# Designing a minibinder for a DUF4279 protein

How can a small helical protein grip a surface that mixes oily side chains with charged ones? This site on a DUF4279 domain-containing protein from Kineosporia poses that problem: burying nonpolar groups is favorable, but burying a charge without a partner is costly.

Target sequence: MRSIVSFRLTHEHGGTAAAVTERLGIPATRPLEAGTVISSRNPERTRTHSAWILSSAVEAEDDVRLPEMLERLLHQLEPVTAMLWDLEREGYAANWLGMLDVRDGENATELTRDVLLRLTALPGDLWLDVYRDDEDGPGALAIRRQLPPVDR

Starting binder, 93 residues: QDLLDLFETVDLNDPEEVIDLFKDIIEDDTNDPARTFILDEIESIEYTEEELKNLKALAKKLKEIFKKGGGPDVVKRVIRYFFYERQFRQFQQ

A model of the two together, with the target as the first chain:
Amino acid sequence: MRSIVSFRLTHEHGGTAAAVTERLGIPATRPLEAGTVISSRNPERTRTHSAWILSSAVEAEDDVRLPEMLERLLHQLEPVTAMLWDLEREGYAANWLGMLDVRDGENATELTRDVLLRLTALPGDLWLDVYRDDEDGPGALAIRRQLPPVDR
Amino acid sequence: QDLLDLFETVDLNDPEEVIDLFKDIIEDDTNDPARTFILDEIESIEYTEEELKNLKALAKKLKEIFKKGGGPDVVKRVIRYFFYERQFRQFQQ
């Protein structure tokens, strides 16, 4: 099993990623700003909104479980808990995402009570996007297997 | 938007049209955080020539899956998986 765990702040009405970085003192893994060029190949295409994204990607080489991955983000974000709630009151939407790439007949992971309590102290719902080898049929699996490999 | 009409009208040899196709397909998804994270990823990328080639190849394969009755949910999930796979590569480099 491999995973990506992310925390995202967005604002519908002009909140920037730079403002979040300045406010929290934490650089985003992926700062995105509305109106900036997406690709130098097509400078007329610009980003539609700003997003402050803090991400962690972990290969499941040593049985790294979802609670440990979330704890890495919690460790960074918990010192600024009050500021995160202030940002939400100012109109920022907070979201947690766990992408789980389940392989080789694995079918379970956990969320520990400690992590659940710590998540509820911060803004944002947890969303899980789960992928399994036996899902979507052999055609879709064949396509997913042809994507560039991640080191094992 | 009718997904079949999108696949039949988009020039799958033009990577900019393929990028727009993927954004349209994902934007038509449910109003969930996975959609918004993937839209942000699509908009964040300075695509290499190899990545553009892979996008075009993926779009052609997705068209074939959809025509064979794979359905829109399969198409959406494979597109999201492509961009998650790219994030894993960025973390390694």
């Amino acid at each position: 099993m491999r995973s990506i765990v992310s925390f995202r702040l967005t604002h519908e009405h002009g909140g920037t990623a730079a403002a979040v970085t300045e406010r929290l003192g934490i650089p985003a893994t992926r700062p995105l700003e509305a109106g900036t060029v997406i690709s130098s190949r097509n400078p007329e295409r610009t980003r539609t909104h700003s997003a402050w994204i803090l991400s962690s990607a972990v290969e499941a080489e040593d049985d790294v479980r979802l609670p440990e991955m979330l704890e890495r983000l919690l460790h960074q974000l918990e010192p600024v808990t009050a500021m995160l709630w202030d940002l939400e009151r100012e109109g920022y939407a907070a979201n947690w995402l766990g992408m789980l790439d389940v392989r080789d007949g694995e079918n379970a992971t956990e969320l520990t009570r400690d992590v659940l309590l710590r998540l509820t102290a911060l803004p944002g719902d947890l969303w899980l996007d789960v992928y399994r080898d036996d899902e979507d049929g052999p055609g879709a699996l064949a396509i997913r297997r042809q994507l560039p490999p991640v080191d094992r | 938007q009718d997904l079949l009409d999108l696949f039949e009208t988009v020039d799958l040899n033009d990577p900019e049209e393929v990028i727009d196709l993927f954004k349209d397909i994902i934007e038509d998804d449910t109003n969930d955080p996975a959609r918004t994270f993937i839209l942000d990823e699509i908009e964040s990328i300075e695509y290499t020539e190899e990545e553009l080639k892979n996008l075009k190849a993926l779009a052609k394969k997705l068209k074939e899956i959809f025509k064979k009755g794979g359905g829109p949910d399969v198409v959406k999930r494979v597109i999201r998986y492509f961009f998650y796979e790219r994030q894993f590569r960025q973390f390694q480099q």

Nothing here has been measured, and every structure and outcome is a computed prediction. Each candidate carries substitutions in the binder and is compared with the baseline, the best design so far.

## Helix 4 and the surrounding contacts

Does changing asparagine 54 to tyrosine strengthen, weaken or preserve binding? It strengthens it, by this estimate. The binder's Asn54, in helix 4, only grazes target Pro148, whereas tyrosine rests against it. Aromatic rings pair well with proline, which probably explains the gain. Tyr54 joins the baseline.

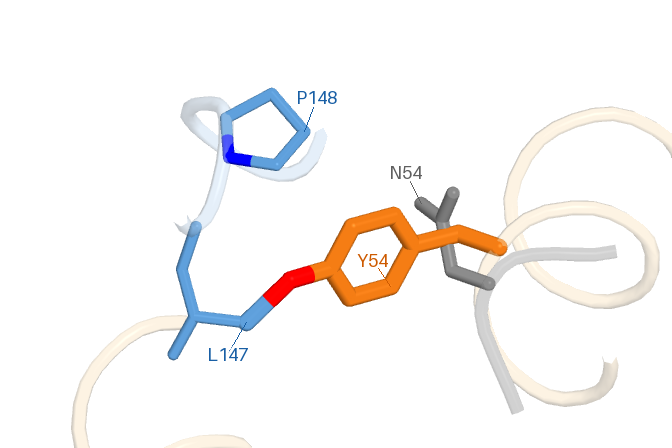
Asparagine 54 to tyrosine near target Leu147 and Pro148, with the old side chain gray, the new one orange and target residues blue. These views use one predicted model apiece and draw its polar contacts as dashes; some don't hold up in repeat predictions, and the text doesn't count them.

Does a candidate with aspartate 20 to threonine, alanine 34 to asparagine and leucine 52 to arginine at least match the baseline? No, it is predicted to fall far short. The original residues form a salt bridge with target Arg45, contact Asp129 and lie against Arg41, respectively. The candidate has no reliable placement. Losing a salt bridge and bringing arginine toward arginine could both hurt, but neither is tested alone.

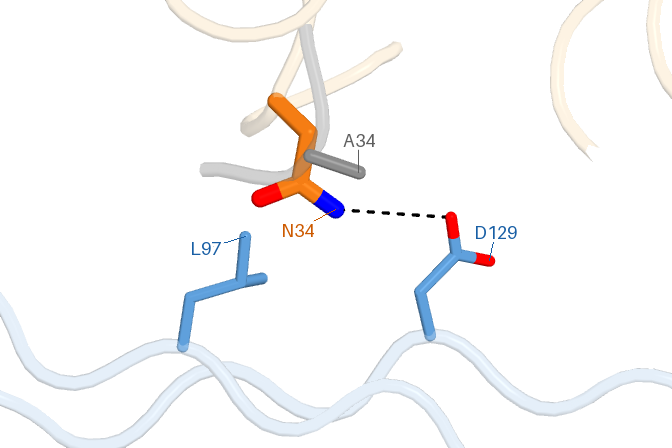
Alanine 34 to asparagine, with target Leu97 and Asp129.

Is alanine 34 to histidine predicted to give the better binder? No, it is predicted to be far worse. The binder's Ala34, in helix 3, sits against target Asp129, and with histidine the complex becomes uncertain. There may be little room for a ring here.

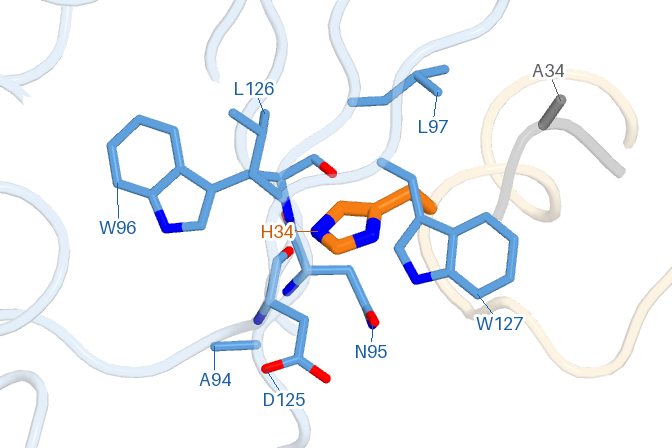
Alanine 34 to histidine, laid onto the earlier pose, near target Asn95, Leu97 and Trp127.

What is the estimated effect of lysine 23 to arginine, leucine 52 to phenylalanine and glutamine 90 to arginine? Predicted binding weakens greatly. Binder Arg23 presses against the like-charged target Arg45, and Phe52 loses leucine's contact with Arg41. Binder Arg90 replaces a hydrogen bond to target Arg30 with a nearby positive charge. Repulsion is a plausible cause, though the blame cannot be divided.

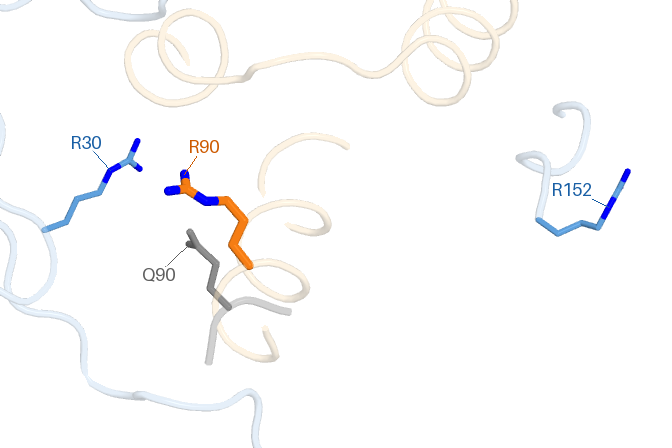
Glutamine 90 to arginine, with target Arg30 and Arg152.

## Along helix 5

Does glutamate 85 to tyrosine hold up against the baseline? No, the prediction puts it far below. The binder's Glu85, in helix 5, forms a salt bridge with target Arg2. Tyrosine cannot supply that charge, and no dependable arrangement emerges.

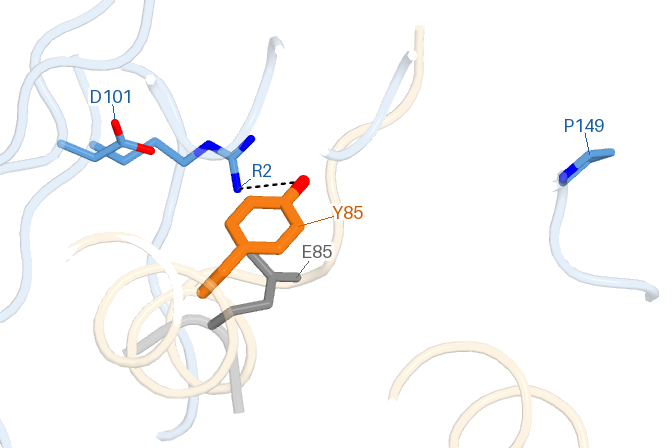
Glutamate 85 to tyrosine, with target Arg2, Asp101 and Pro149.

Is glutamate 85 to leucine expected to do better than the baseline? No, it is expected to do far worse. Leucine also gives up the bridge to target Arg2 and leaves the docking uncertain. In this background, the charge pair may help position helix 5.

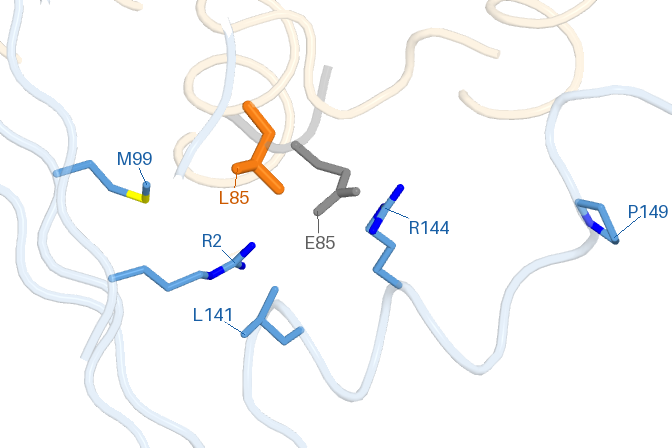
Glutamate 85 to leucine, with target Arg2, Met99 and Arg144.

Do valine 78 to leucine, phenylalanine 88 to isoleucine, phenylalanine 91 to valine and glutamine 92 to leucine together strengthen, weaken or preserve binding? They strengthen it, by this estimate. Binder Leu78 keeps target Ala140 and Ile143 and also reaches Arg144. Ile88 holds phenylalanine's contacts except Met99, while Val91 trades Thr29 and Ser55 for Ser56 and stays on Ala57.

Binder Leu92 covers target Ala57, Val58 and Glu59, where glutamine only brushed Glu59. Aliphatic side chains may fit this shallow-looking stretch well, but the credit belongs to the set. All four carry forward.

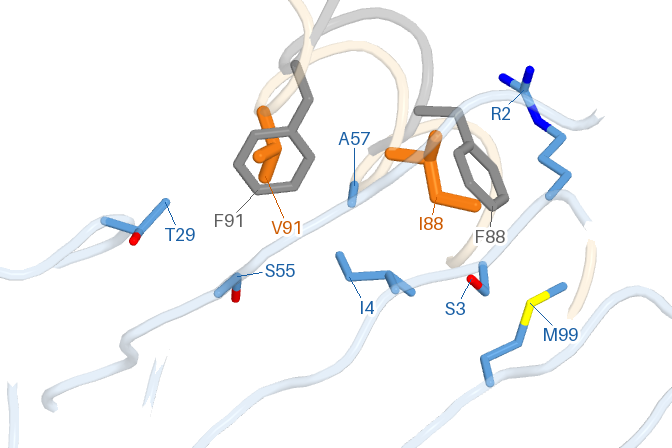
Phenylalanine 88 to isoleucine and phenylalanine 91 to valine, with target Ile4, Thr29, Ala57 and Met99.

## Helix 3 and the target's strands

With alanine 34 to histidine, phenylalanine 37 to tyrosine and glutamate 85 to tyrosine, does a candidate clear the new bar? No, it falls far short in the prediction. Binder His34 presses on target Leu97 and Trp127, which alanine scarcely reaches. Tyr37 exchanges Ser6 and Asn95 for Ile53. Tyr85 hydrogen-bonds to target Asp101 and Arg103 but gives up the Arg2 salt bridge, and binder Asp40 loses its hold on target Arg47. The new contacts apparently fail to repay these losses.

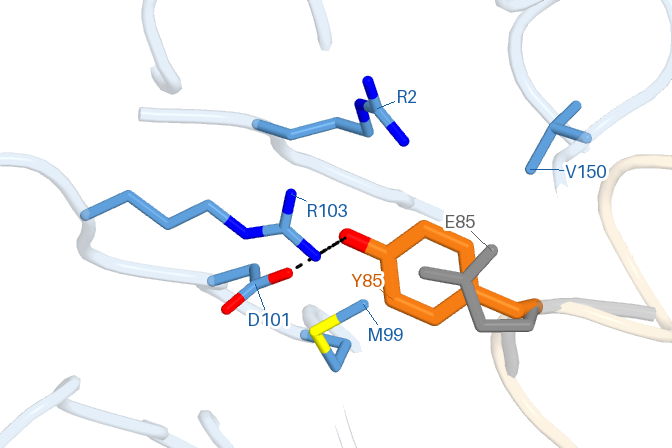
Glutamate 85 to tyrosine, with target Arg2, Met99, Asp101 and Arg103.

Is phenylalanine 37 to tyrosine alone predicted to bind better? No, it is predicted to be comparable. The binder's Phe37 lies across target Ser6, Arg8, Asn95 and Leu97, while tyrosine retains only Leu97. Gains elsewhere, such as binder Glu46 bonding to target Ser40, may compensate. Phenylalanine stays.

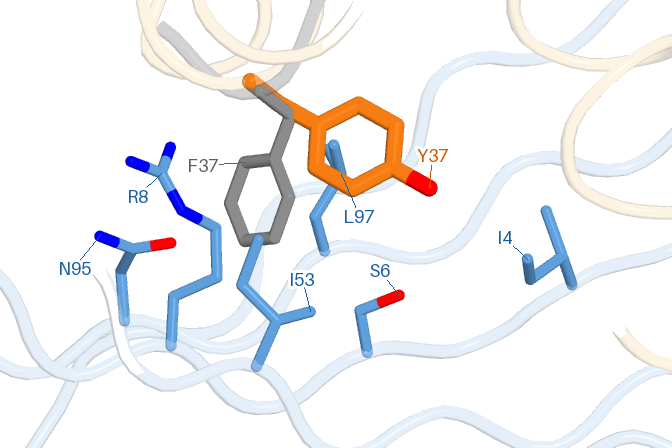
Phenylalanine 37 to tyrosine, with target Ser6, Arg8, Asn95 and Leu97.

Which way do phenylalanine 37 to methionine, leucine 58 to tyrosine and leucine 78 to valine move binding? They weaken it, by this estimate. Binder Met37 keeps target Arg8 and Leu97 but loses Ser6 and Asn95, and Val78 no longer reaches Arg144. Tyr58 meets target Leu147, where leucine only skimmed Ile143, but binder Tyr81 loses Leu147. Thinner packing may account for the combined decline.

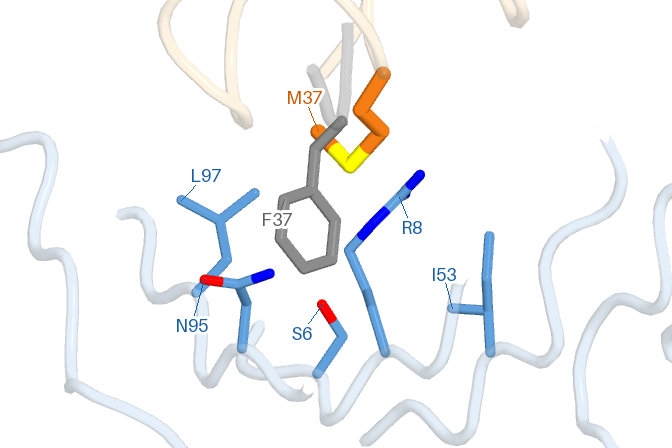
Phenylalanine 37 to methionine, with target Ser6, Arg8, Asn95 and Leu97.

Is a candidate with phenylalanine 37 to glutamate, aspartate 40 to phenylalanine and glutamate 46 to phenylalanine at least as good as the baseline? No, it is computed to be far worse. Binder Glu37 gains a salt bridge to target Arg8 but puts a charge against Leu97. Phe40 covers target Leu32, Ala51 and Ile53 at the cost of aspartate's bridges to Arg8 and Arg47. Phe46, replacing a residue with little contact in this baseline, finds no lasting partner. Swapping the ring and acid positions seems a poor match.

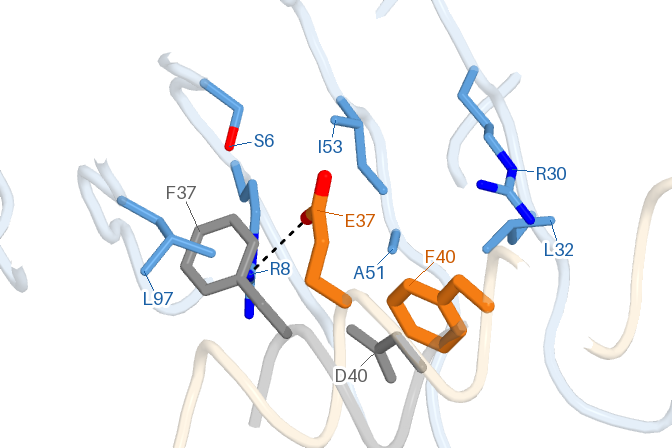
Aspartate 40 to phenylalanine and phenylalanine 37 to glutamate, with target Arg8, Leu32, Ile53 and Leu97.

Is alanine 34 to histidine alone predicted to improve on this baseline? No, it is predicted to be worse. Histidine leans on target Trp127 and Asp129, which alanine merely grazes, while binder Asp40 loses target Arg47. The extra bulk may nudge helix 3 out of place.

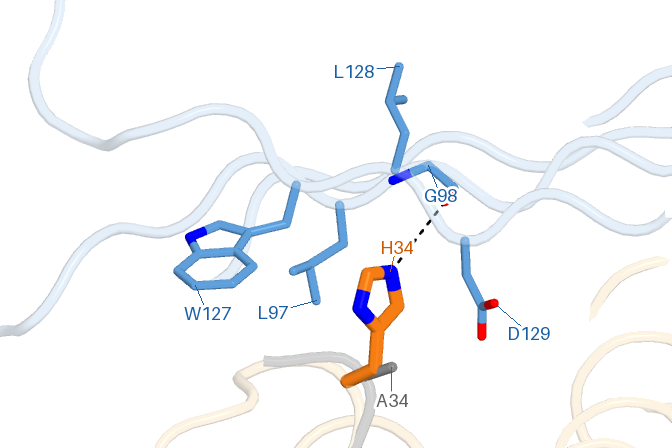
Alanine 34 to histidine, with target Leu97, Trp127 and Asp129.

Does threonine 36 to aspartate strengthen, weaken or preserve binding? It preserves it, by this estimate. Both side chains hardly reach target Arg8, so the added charge forms no salt bridge. Threonine stays.

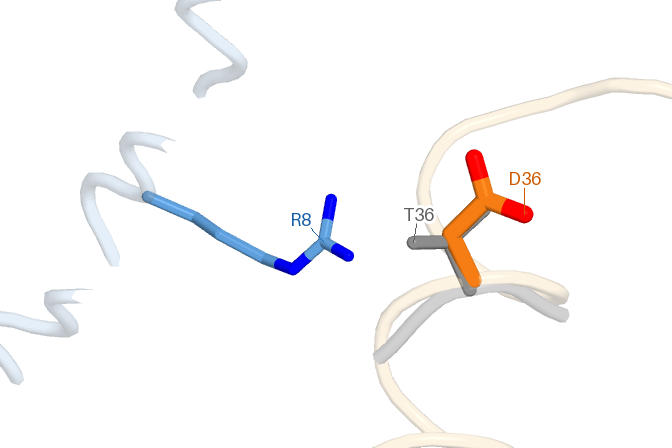
Threonine 36 to aspartate, with target Arg8.

## Charged partners and the target's loops

Does combining glutamate 41 to tryptophan, arginine 77 to methionine and glutamate 85 to tyrosine meet the baseline's standard? No, it is predicted to miss by a wide margin. Binder Glu41 pairs with target Arg30, Arg77 with Asp129, Glu135 and Asp136, and Glu85 with Arg2. The candidate removes all these salt bridges, which may be why it has no trustworthy binding geometry.

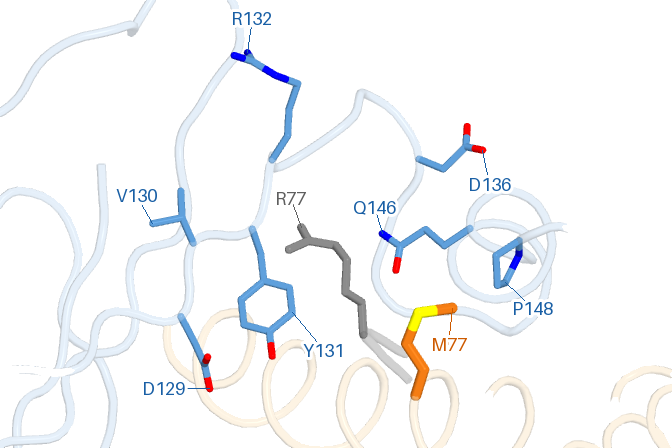
Arginine 77 to methionine, with target Asp129, Val130, Tyr131 and Asp136.

Is a candidate with serine 44 to glycine, glutamate 85 to tyrosine and valine 91 to leucine predicted to be the better binder? Yes, it is predicted to be better, and all three are kept. Binder Gly44, in a loop, trades serine's contacts with target Arg30 and Leu32 for a backbone hydrogen bond to Arg47. Leu91 leaves Ser56, keeps Ala57 and reaches Ile4 and Thr29.

Binder Tyr85 now lies against target Arg2, Leu147, Pro148 and Val150 and bonds to the Pro148 backbone, though Tyr54 lets go of that proline. This packing may repay the lost salt bridge. Since earlier candidates with Tyr85 fare badly, its value seems to depend on the accompanying residues.

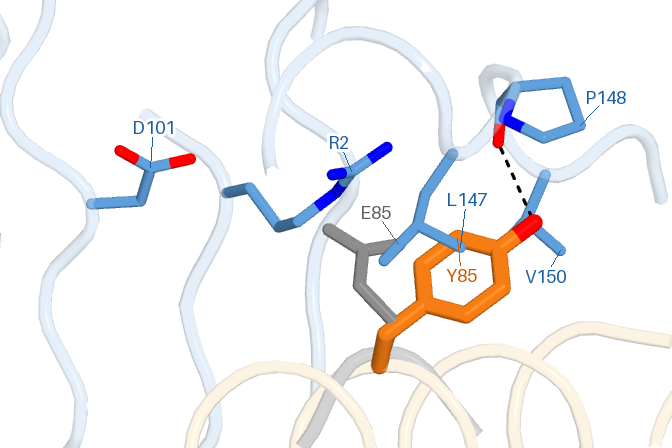
Glutamate 85 to tyrosine, with target Arg2, Leu147, Pro148 and Val150.

What is the best estimate for glutamate 46 to isoleucine? Predicted binding weakens sharply. In this baseline, the binder's Glu46 hydrogen-bonds to target Ser40, including its backbone. An isoleucine side chain cannot do so, and the placement becomes unreliable, suggesting that these bonds help secure the loop.

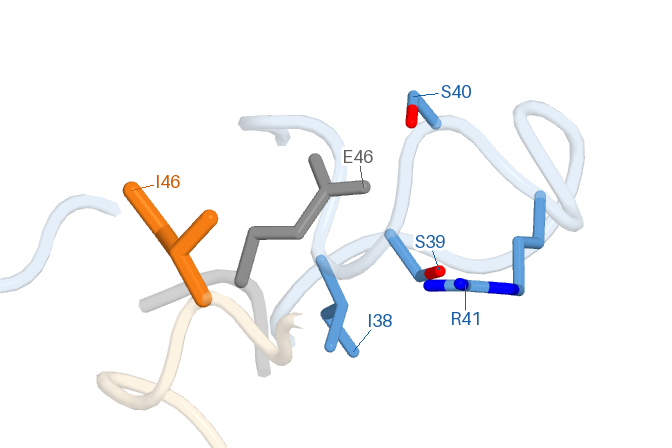
Glutamate 46 to isoleucine, laid onto the earlier pose, with target Ile38, Ser39, Ser40 and Arg41.

## What the target wants

The best design overall carries Gly44, Tyr54, Leu78, Tyr85, Ile88, Leu91 and Leu92. It is predicted to be far better than the start, with a confidently modelled interface.

Final binder: QDLLDLFETVDLNDPEEVIDLFKDIIEDDTNDPARTFILDEIEGIEYTEEELKYLKALAKKLKEIFKKGGGPDVVKRLIRYFFYYRQIRQLLQ

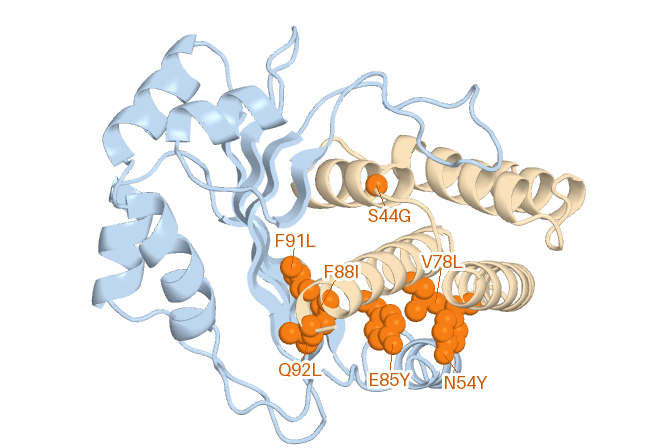
The final complex, with the target pale blue, the binder pale orange and the changed side chains as orange spheres.

The predictions favor extensive packing along binder helix 5. Leu78 covers target Ala140 and Ile143, while aliphatic residues at 88, 91 and 92 cover the stretch from Ile4 to Val58. Binder Tyr81 and Tyr84, never varied, combine ring packing with hydrogen bonds to target Asp101 and Asp129. Nearby, Tyr54 meets target Leu147. On binder helix 3, the predictions favor a small residue at 34 and an aromatic ring at 37 against target Leu97.

They also favor complementary polar groups: binder acids at 20, 40 and 41 facing target arginines, Arg77 facing target Glu135 and Asp136, and Glu46 bonding to target Ser40. Much of that evidence comes from combined substitutions. The predictions disfavor bulk at binder position 34, added positive charge near the target's arginines, and the removal of polar partners without compensation. Position 85 favors glutamate in the earlier backgrounds, with tyrosine faring well only alongside Gly44 and Leu91, where it packs against the target's Pro148 loop.